Side-chain changes in a minibinder against RsfS

The target is the ribosomal silencing factor RsfS from the Terrabacteria group.

Target sequence: MEINGEELARLITKAADDKKALDINILDLRGISILADYFVICSGKTEIQVKAIARAITGEVEEELDIELKRKEGMDQAKWVLLDYADVIVHIFQQEEREFYELERLWGDAKEVTWES

Starting binder sequence: ESFLELYQRGPPPGRWEARGAFVKRLRALAQEQIESSDSPERLLVAARTLDIVLGPAGVRPMAAVLRRAEAVDPDDPDTRDVRELLEAVARQ

Predicted complex (target, then binder):
């Protein structure tokens, strides 16, 4: 079964929300970046929550879809975890790091995708 | 600092090093565009991505992107935009 990048981003967002991720945002990067079609950006309050969010996402994607995680980075310190699914890149931050890197501002021309269900 | 100045600043260069796979992926994707793209529009997107993530450190790959864009169509508005972007970044 084939799933498009927006559908994958929404599945990821639901998994993150189930773990109480904060400030979940989907950015549509098509036409403005070569890095990915979408970013999913969210926050956890603690190292433990960031790790839990990351594991929930990877587990849900593996369980529901046959999509390979290309890269995972940052799990040891869990200040900024990156999950690379090629078409979608997930960024899970602790709050201080999210405020420092301001990824949404860097791609401020990206359209925010409404995800609420 | 004004809002505009904060808005235009990206992360300092050293911080992207902690996400080296991210930077490596960008460089690989940009190289694919340099070698094979026939779309000035896609080449402009590549140049803009390089500027956002690397800033002045991206001048070399941006110059390669421009050379490809000029080889495809030197008069295309997107090729002109790549040229203007590179000139602006190189002046910093």
């Amino acid at each position: 079964m084939e799933i498009n990048g927006e559908e994958l981003a929404r599945l990821i967002t639901k998994a993150a929300d189930d773990k109480k991720a904060l400030d979940i945002n989907i950015l549509d990067l098509r036409g403005i970046s070569i890095l990915a079609d979408y970013f999913v950006i969210c926050s956890g309050k603690t190292e433990i929550q960031v790790k839990a969010i990351a594991r929930a996402i990877t587990g849900e994607v593996e369980e529901e879809l046959d999509i390979e995680l290309k890269r995972k980075e940052g799990m040891d310190q869990a200040k900024w975890v990156l999950l690379d699914y090629a078409d979608v890149i997930v960024h899970i931050f602790q709050q201080e790091e999210r405020e420092f890197y301001e990824l949404e501002r860097l791609w401020g021309d990206a359209k925010e995708v409404t995800w609420e269900s | 600092e004004s809002f505009l100045e904060l808005y235009q600043r990206g992360p300092p260069p050293g911080r992207w090093e902690a996400r080296g796979a991210f930077v490596k992926r960008l460089r690989a994707l940009a190289q694919e565009q340099i070698e094979s793209s026939d779309s000035p529009e896609r080449l402009l997107v590549a140049a803009r991505t390089l500027d956002i993530v690397l800033g002045p450190a991206g001048v070399r790959p941006m110059a390669a992107v421009l050379r490809r864009a000029e080889a495809v169509d030197p008069d295309d508005p997107d090729t002109r935009d790549v040229r203007e972007l590179l000139e602006a970044v190189a002046r910093q």

All structures and binding effects described here are computed predictions that only experiments could confirm.

The first trial makes the change R9K in the binder's first helix, and the calculation is indifferent to it. Neither arginine nor lysine keeps a lasting contact with the target here, so exchanging one positive side chain for another probably leaves the interface undisturbed. The starting design remains the baseline, the best design so far, against which each new variant is judged.

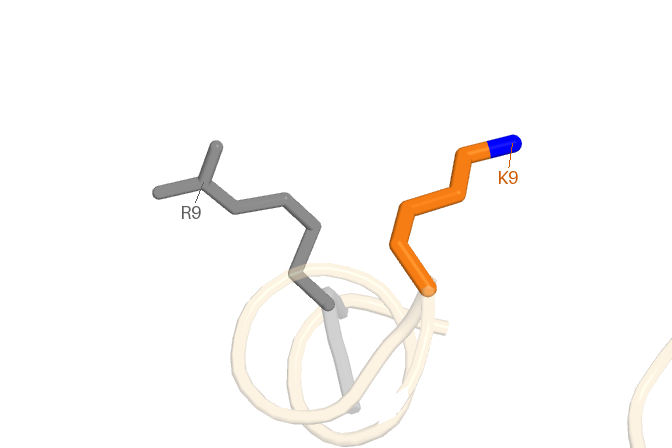
R9K is shown with the old side chain in gray and the new one in orange, and no target residue, blue in these close-ups, is near enough to be drawn. Dashes in these pictures mark polar contacts in a single prediction; the description keeps to bonds found in a majority of the models.

Next comes V45F, in the binder's third helix, which the calculation disfavors. The valine rests against a target loop at G31, I32 and S33. With phenylalanine, the binder cannot be placed reliably on the target, so there are no new contacts to interpret. A plausible reading is that a large ring does not fit where the compact valine meets the loop. Valine stays.

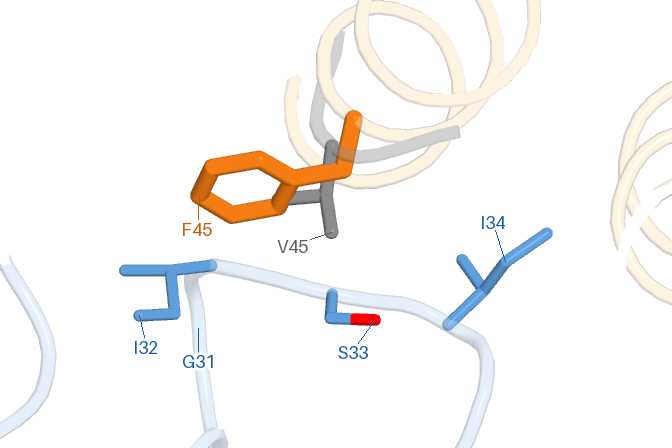
V45F is laid onto the earlier pose beside target residues G31, I32, S33 and I34.

L26F, in the binder's second helix, is also disfavored. The leucine makes hydrophobic contact with target I34 and L35, further along the same loop, whereas the variant has no dependable predicted placement. Phenylalanine is hydrophobic too, so the difficulty is more likely its size or its flat, rigid shape. The baseline keeps leucine.

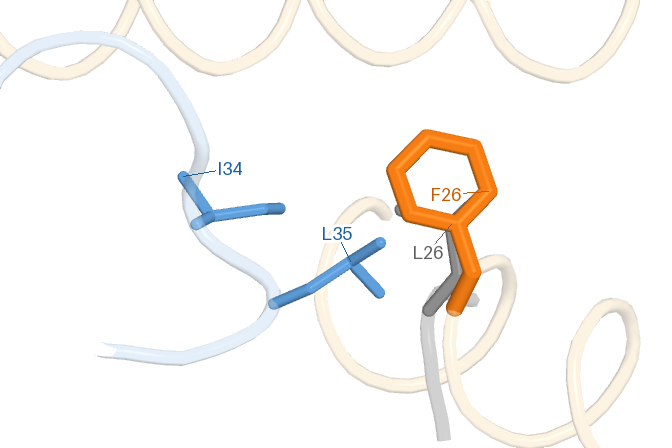
L26F is shown with target residues I34 and L35.

The calculation disfavors R25N, at the neighboring binder position. The arginine forms a salt bridge with target D84, lies against that residue, and hydrogen-bonds to the backbone of target L35 and A86. The variant's position on the target is uncertain. Asparagine can donate hydrogen bonds, but it is neutral and probably too short to span these partners. The change is dropped.

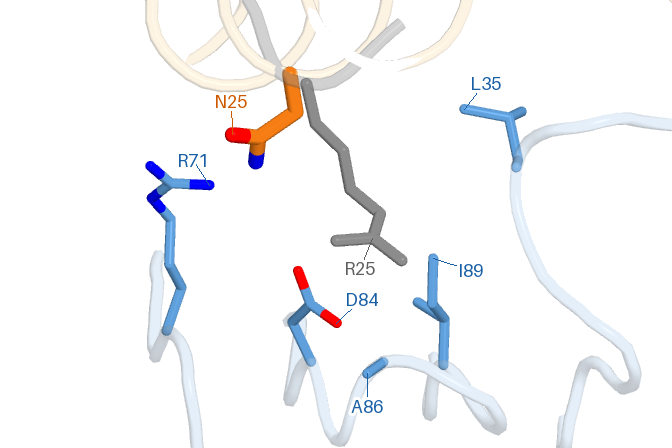
R25N is laid onto the earlier pose among target residues L35, R71, D84, A86 and I89.

I52R, in the binder's third helix, is favored by the calculation. Isoleucine offers only nonpolar contact with target L106 and W107. Arginine still lies against W107, and it adds a hydrogen bond to the L106 backbone and a salt bridge with target D109. It seems to suit a site where an aromatic surface adjoins an acid, since its long side chain can serve both. I52R enters the baseline.

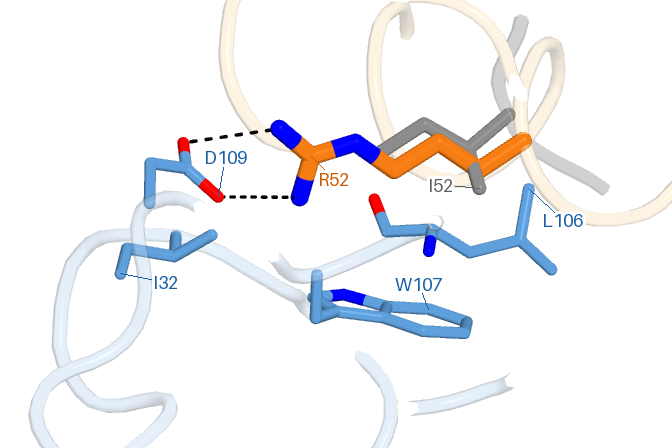
I52R is shown with target residues I32, L106, W107 and D109.

The next trial, R25Y, is strongly disfavored. It removes the binder arginine that links target D84 to the backbone of target L35 and A86, and no trustworthy arrangement of the complex emerges. Tyrosine reaches further than asparagine but likewise has no positive charge, which suggests that length alone is not enough. Arginine is retained.

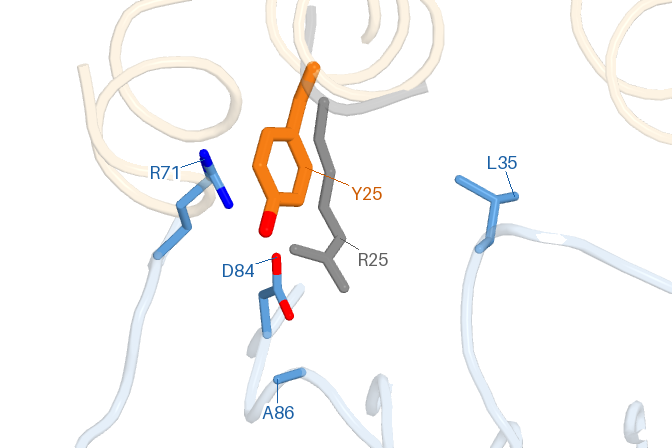
R25Y is laid onto the earlier pose near target residues L35, R71, D84 and A86.

With R19Q, in the binder's second helix, the design is disfavored. The arginine lies against target E73 and W80 and hydrogen-bonds to the W80 backbone, while glutamine only grazes W80. The binder also shifts. It picks up contacts, including one between its A18 and target W80, but its W16 leaves target W80 and L103, and its A21 loses a backbone hydrogen bond to E73. The shorter, neutral side chain may be a poorer match for this aromatic and acidic patch, and R19 stays.

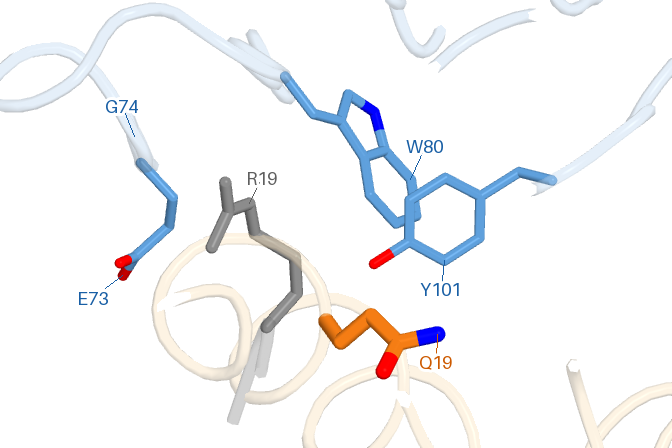
R19Q is shown with target residues E73, G74, W80 and Y101.

R9K is tried again, now alongside R52, and the calculation shows no preference. The binder's arginine only brushes target R105, and lysine has no regular partner. Elsewhere, binder F22 trades target I89 for F39 and H91, and binder A21 loses its hydrogen bond to target E73, with no evident net effect. The baseline is unchanged.

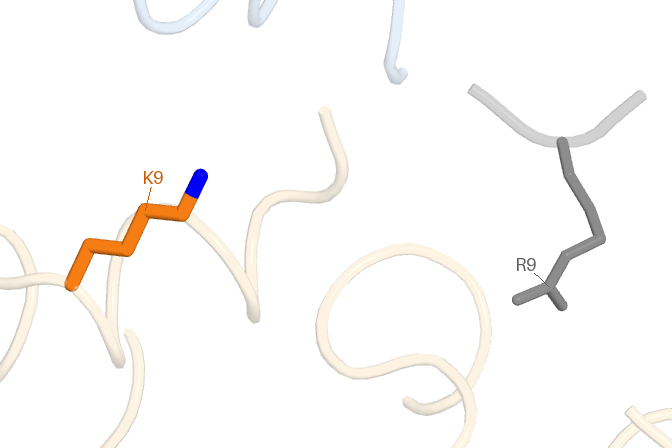
R9K is shown with the old binder laid onto the new pose and no target residue within drawing distance.

The calculation favors G20K, in the binder's second helix. Glycine has a marginal contact with target E73 and lysine has no persistent contact, so local interactions do not explain the result. The binder does move: its F3, A18 and F22 gain contacts with target L106, W80 and F39, respectively, while its W16 and A21 lose contacts. Lysine generally supports a helix better than glycine, so an indirect structural effect is possible. G20K is carried forward.

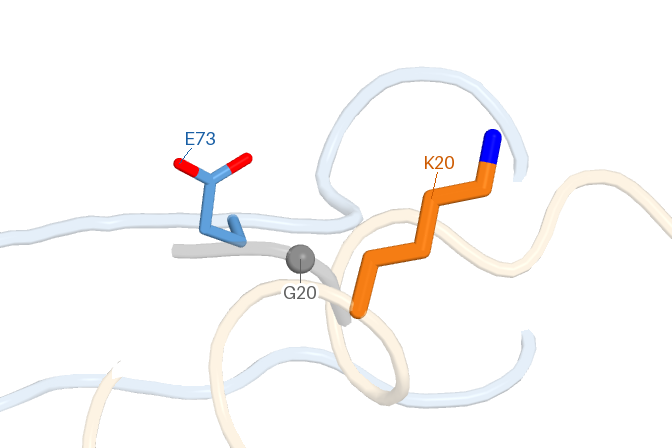
G20K is shown with target residue E73.

One trial combines L6R in the binder's first helix with F22L in its second, and the pair is favored. Binder L6 hardly reaches target F100 and Y101, whereas R6 hydrogen-bonds to the Y101 backbone and forms a salt bridge with target E102, despite sitting near the positive target R105. Binder F22 lies among target L35, F39, L82, H91 and W107, and the smaller leucine settles against target L35, W80 and L82. The benefit could come from the polar contacts, the altered hydrophobic fit or both, and this trial cannot separate them. Both changes join the baseline.

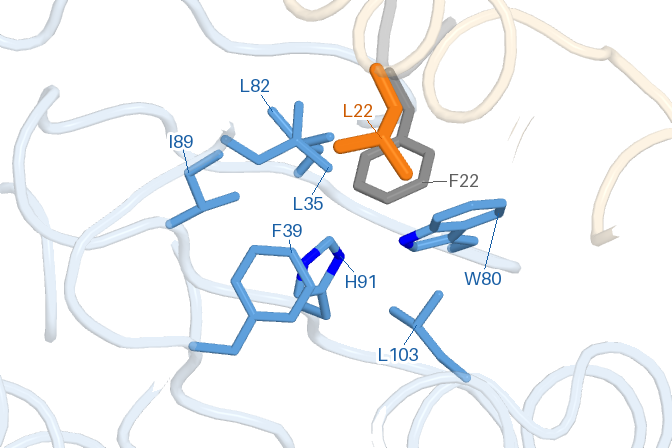
F22L is shown with target residues L35, F39, W80, L82, I89, H91 and L103.

R42Y, in the binder's third helix, is neither favored nor disfavored. Both side chains only skim target I34. That such different residues fare alike suggests a position at the margin of the interface. The change is not kept.

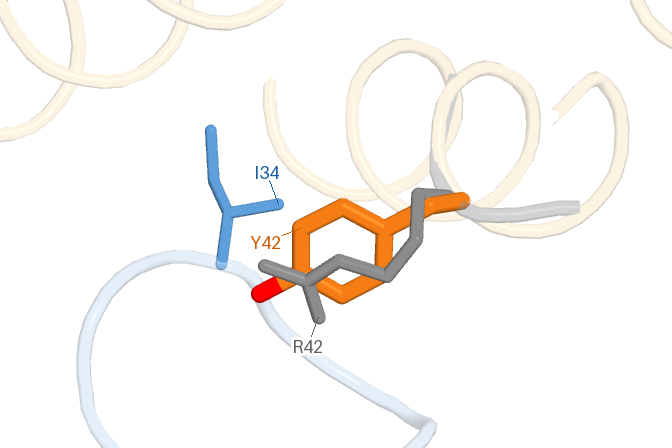
R42Y is shown beside target residue I34.

L26F returns on the current baseline, and the calculation strongly disfavors it. Where the binder's leucine sits against target I34 and L35, the phenylalanine meets target W107 instead. An aromatic partner apparently does not make up for losing the loop, and both trials of this change point to leucine as the better shape. L26 remains.

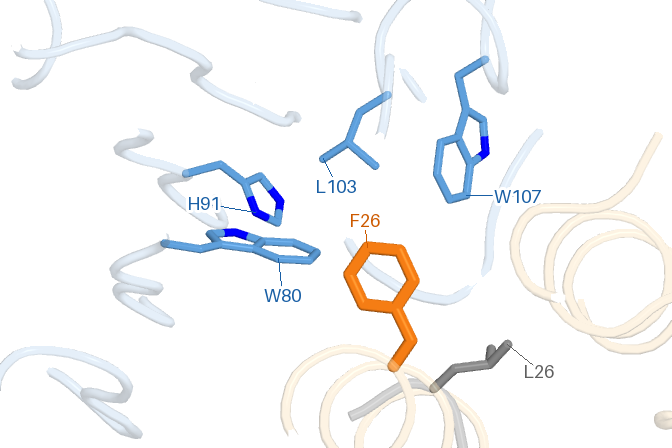
L26F is shown with the old binder laid onto the new pose, near target residues W80, H91, L103 and W107.

V45A is strongly disfavored as well. The binder's valine covers the target loop from G31 through I34, while alanine keeps only a faint contact with I34. Losses extend to the second helix, where binder R19, A21 and L26 part from target W80, E73 and L35, respectively. With both a larger and a smaller residue disfavored, this position appears to need an intermediate size. Valine is kept.

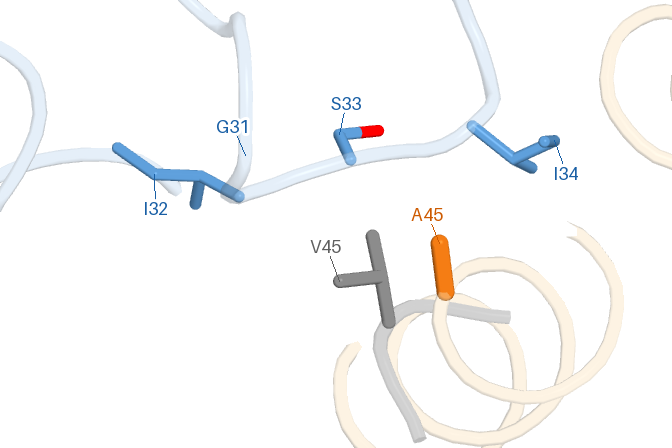
V45A is shown against target residues G31, I32, S33 and I34.

A repeat of R25Y is again strongly disfavored by the calculation. This time the binder's tyrosine can be placed, lying against target R71 and L82 and hydrogen-bonding to target D84. The salt bridge and the bonds to the backbone of target L35 and A86 are gone. The binder shifts, so that its R15 pairs with target E96 and E97, while its F3 leaves target L103 and its A18 and R19 leave target W80. New salt bridges elsewhere seem unable to replace the network around R25, which stays.

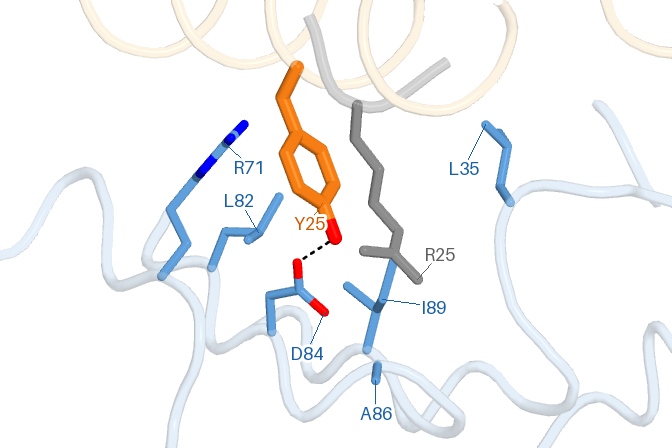
R25Y is shown with target residues L35, R71, L82, D84, A86 and I89.

L29K, further along the binder's second helix, is favored. Leucine touches target I34 and L35, and lysine keeps only I34, so the contacts offer no clear explanation. One possibility is that a partly exposed position suits lysine, whose carbon chain can lie on a nonpolar surface while its charged tip stays in water. L29K becomes part of the baseline.

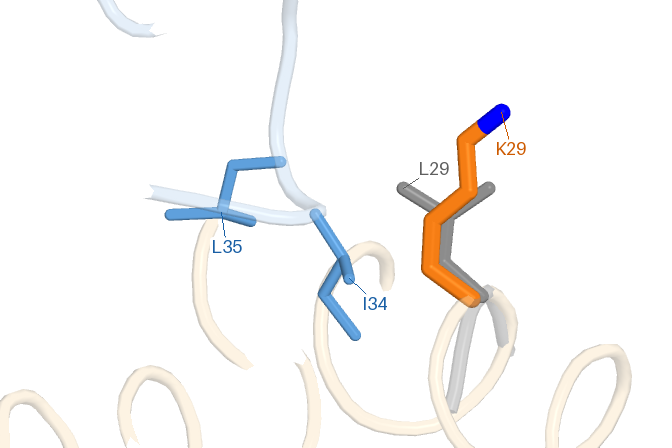
L29K is shown with target residues I34 and L35.

The calculation also favors R15G, in the loop between the binder's first two helices. In this baseline the arginine merely brushes target Q77, and glycine makes only glancing contact with target K79, W80 and Y101. The clearer difference is nearby: binder P12 gains contact with target F100, and binder P13 with target E96 and E97, although binder R25 loses its packing against target A86. Glycine allows unusual backbone angles, which may let the prolines settle onto the target helix. The change is adopted.

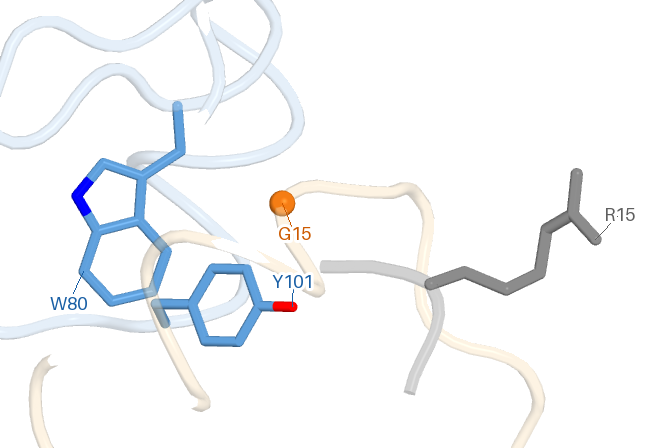
R15G is shown with the old binder laid onto the new pose, beside target residues W80 and Y101.

R52K makes no appreciable difference to the calculation. Like the binder's arginine, lysine lies against target L106 and W107 and hydrogen-bonds to the L106 backbone, but it lacks the salt bridge with target D109. This suggests that the earlier gain over isoleucine owes more to the backbone bond, or to positive charge in general, than to that particular bridge. The baseline keeps R52.

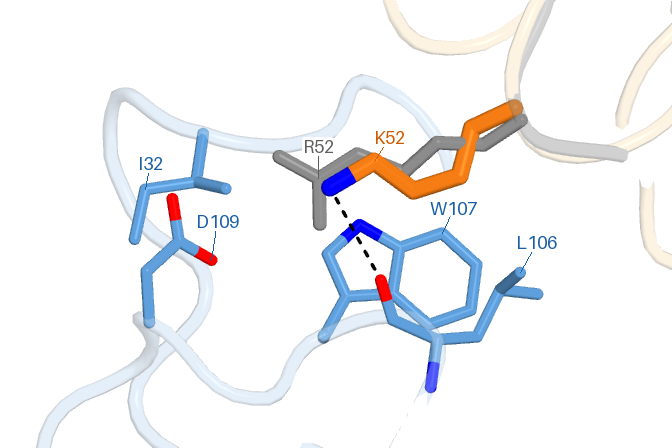
R52K is shown with target residues I32, L106, W107 and D109.

R6Q comes out about level with the baseline. The binder's glutamine preserves the hydrogen bond to the backbone of target Y101, while giving up both the salt bridge with target E102 and the like-charge encounter with target R105. The attraction and repulsion may roughly cancel, or both may matter little. R6 is retained.

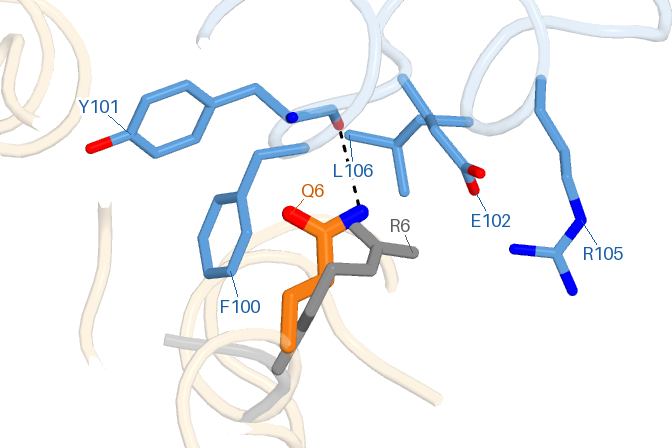
R6Q is shown with target residues F100, Y101, E102, R105 and L106.

The best design overall carries L6R, R15G, G20K, F22L, L29K and I52R. The calculation strongly favors it over the start and predicts its interface with confidence.

Final binder sequence: ESFLERYQRGPPPGGWEARKALVKRLRAKAQEQIESSDSPERLLVAARTLDRVLGPAGVRPMAAVLRRAEAVDPDDPDTRDVRELLEAVARQ

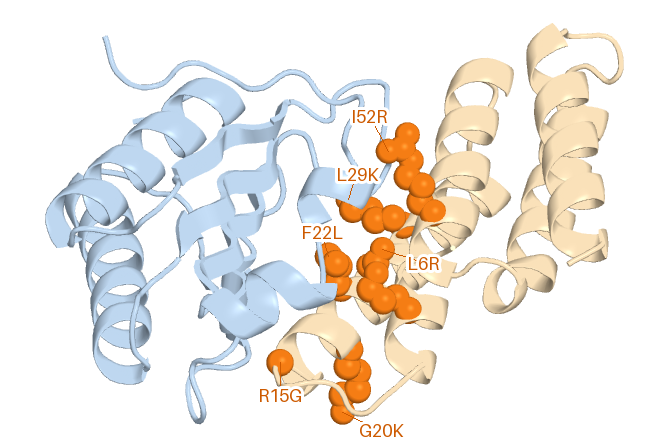
The final complex is shown with the target in pale blue, the binder in pale orange and the side chains that differ from the start as orange spheres.

Taken together, the predictions favor a binder that fits closely around the target loop from G31 to L35. That means medium-sized aliphatic side chains at binder V45 and L26, next to binder T49, which hydrogen-bonds to the backbone of target I34. They also favor arginine at binder position 25, joining target D84 to nearby backbone, and at position 19, against target W80. Binder L22 occupies the hydrophobic patch around target L35, W80 and L82, though its own contribution is never isolated.

Around this center, the predictions favor long side chains that can hydrogen-bond to the target backbone. Arginine and lysine fare alike at binder position 52, as do arginine and glutamine at position 6, and neither salt bridge appears essential. Glycine at binder position 15 and lysine at 20 and 29 are favored too, possibly for indirect reasons, while positions 9 and 42 tolerate the changes tried. The choices to avoid in the binder, by these predictions, are phenylalanine at 26 or 45, alanine at 45, and the neutral replacements tried for R19 and R25.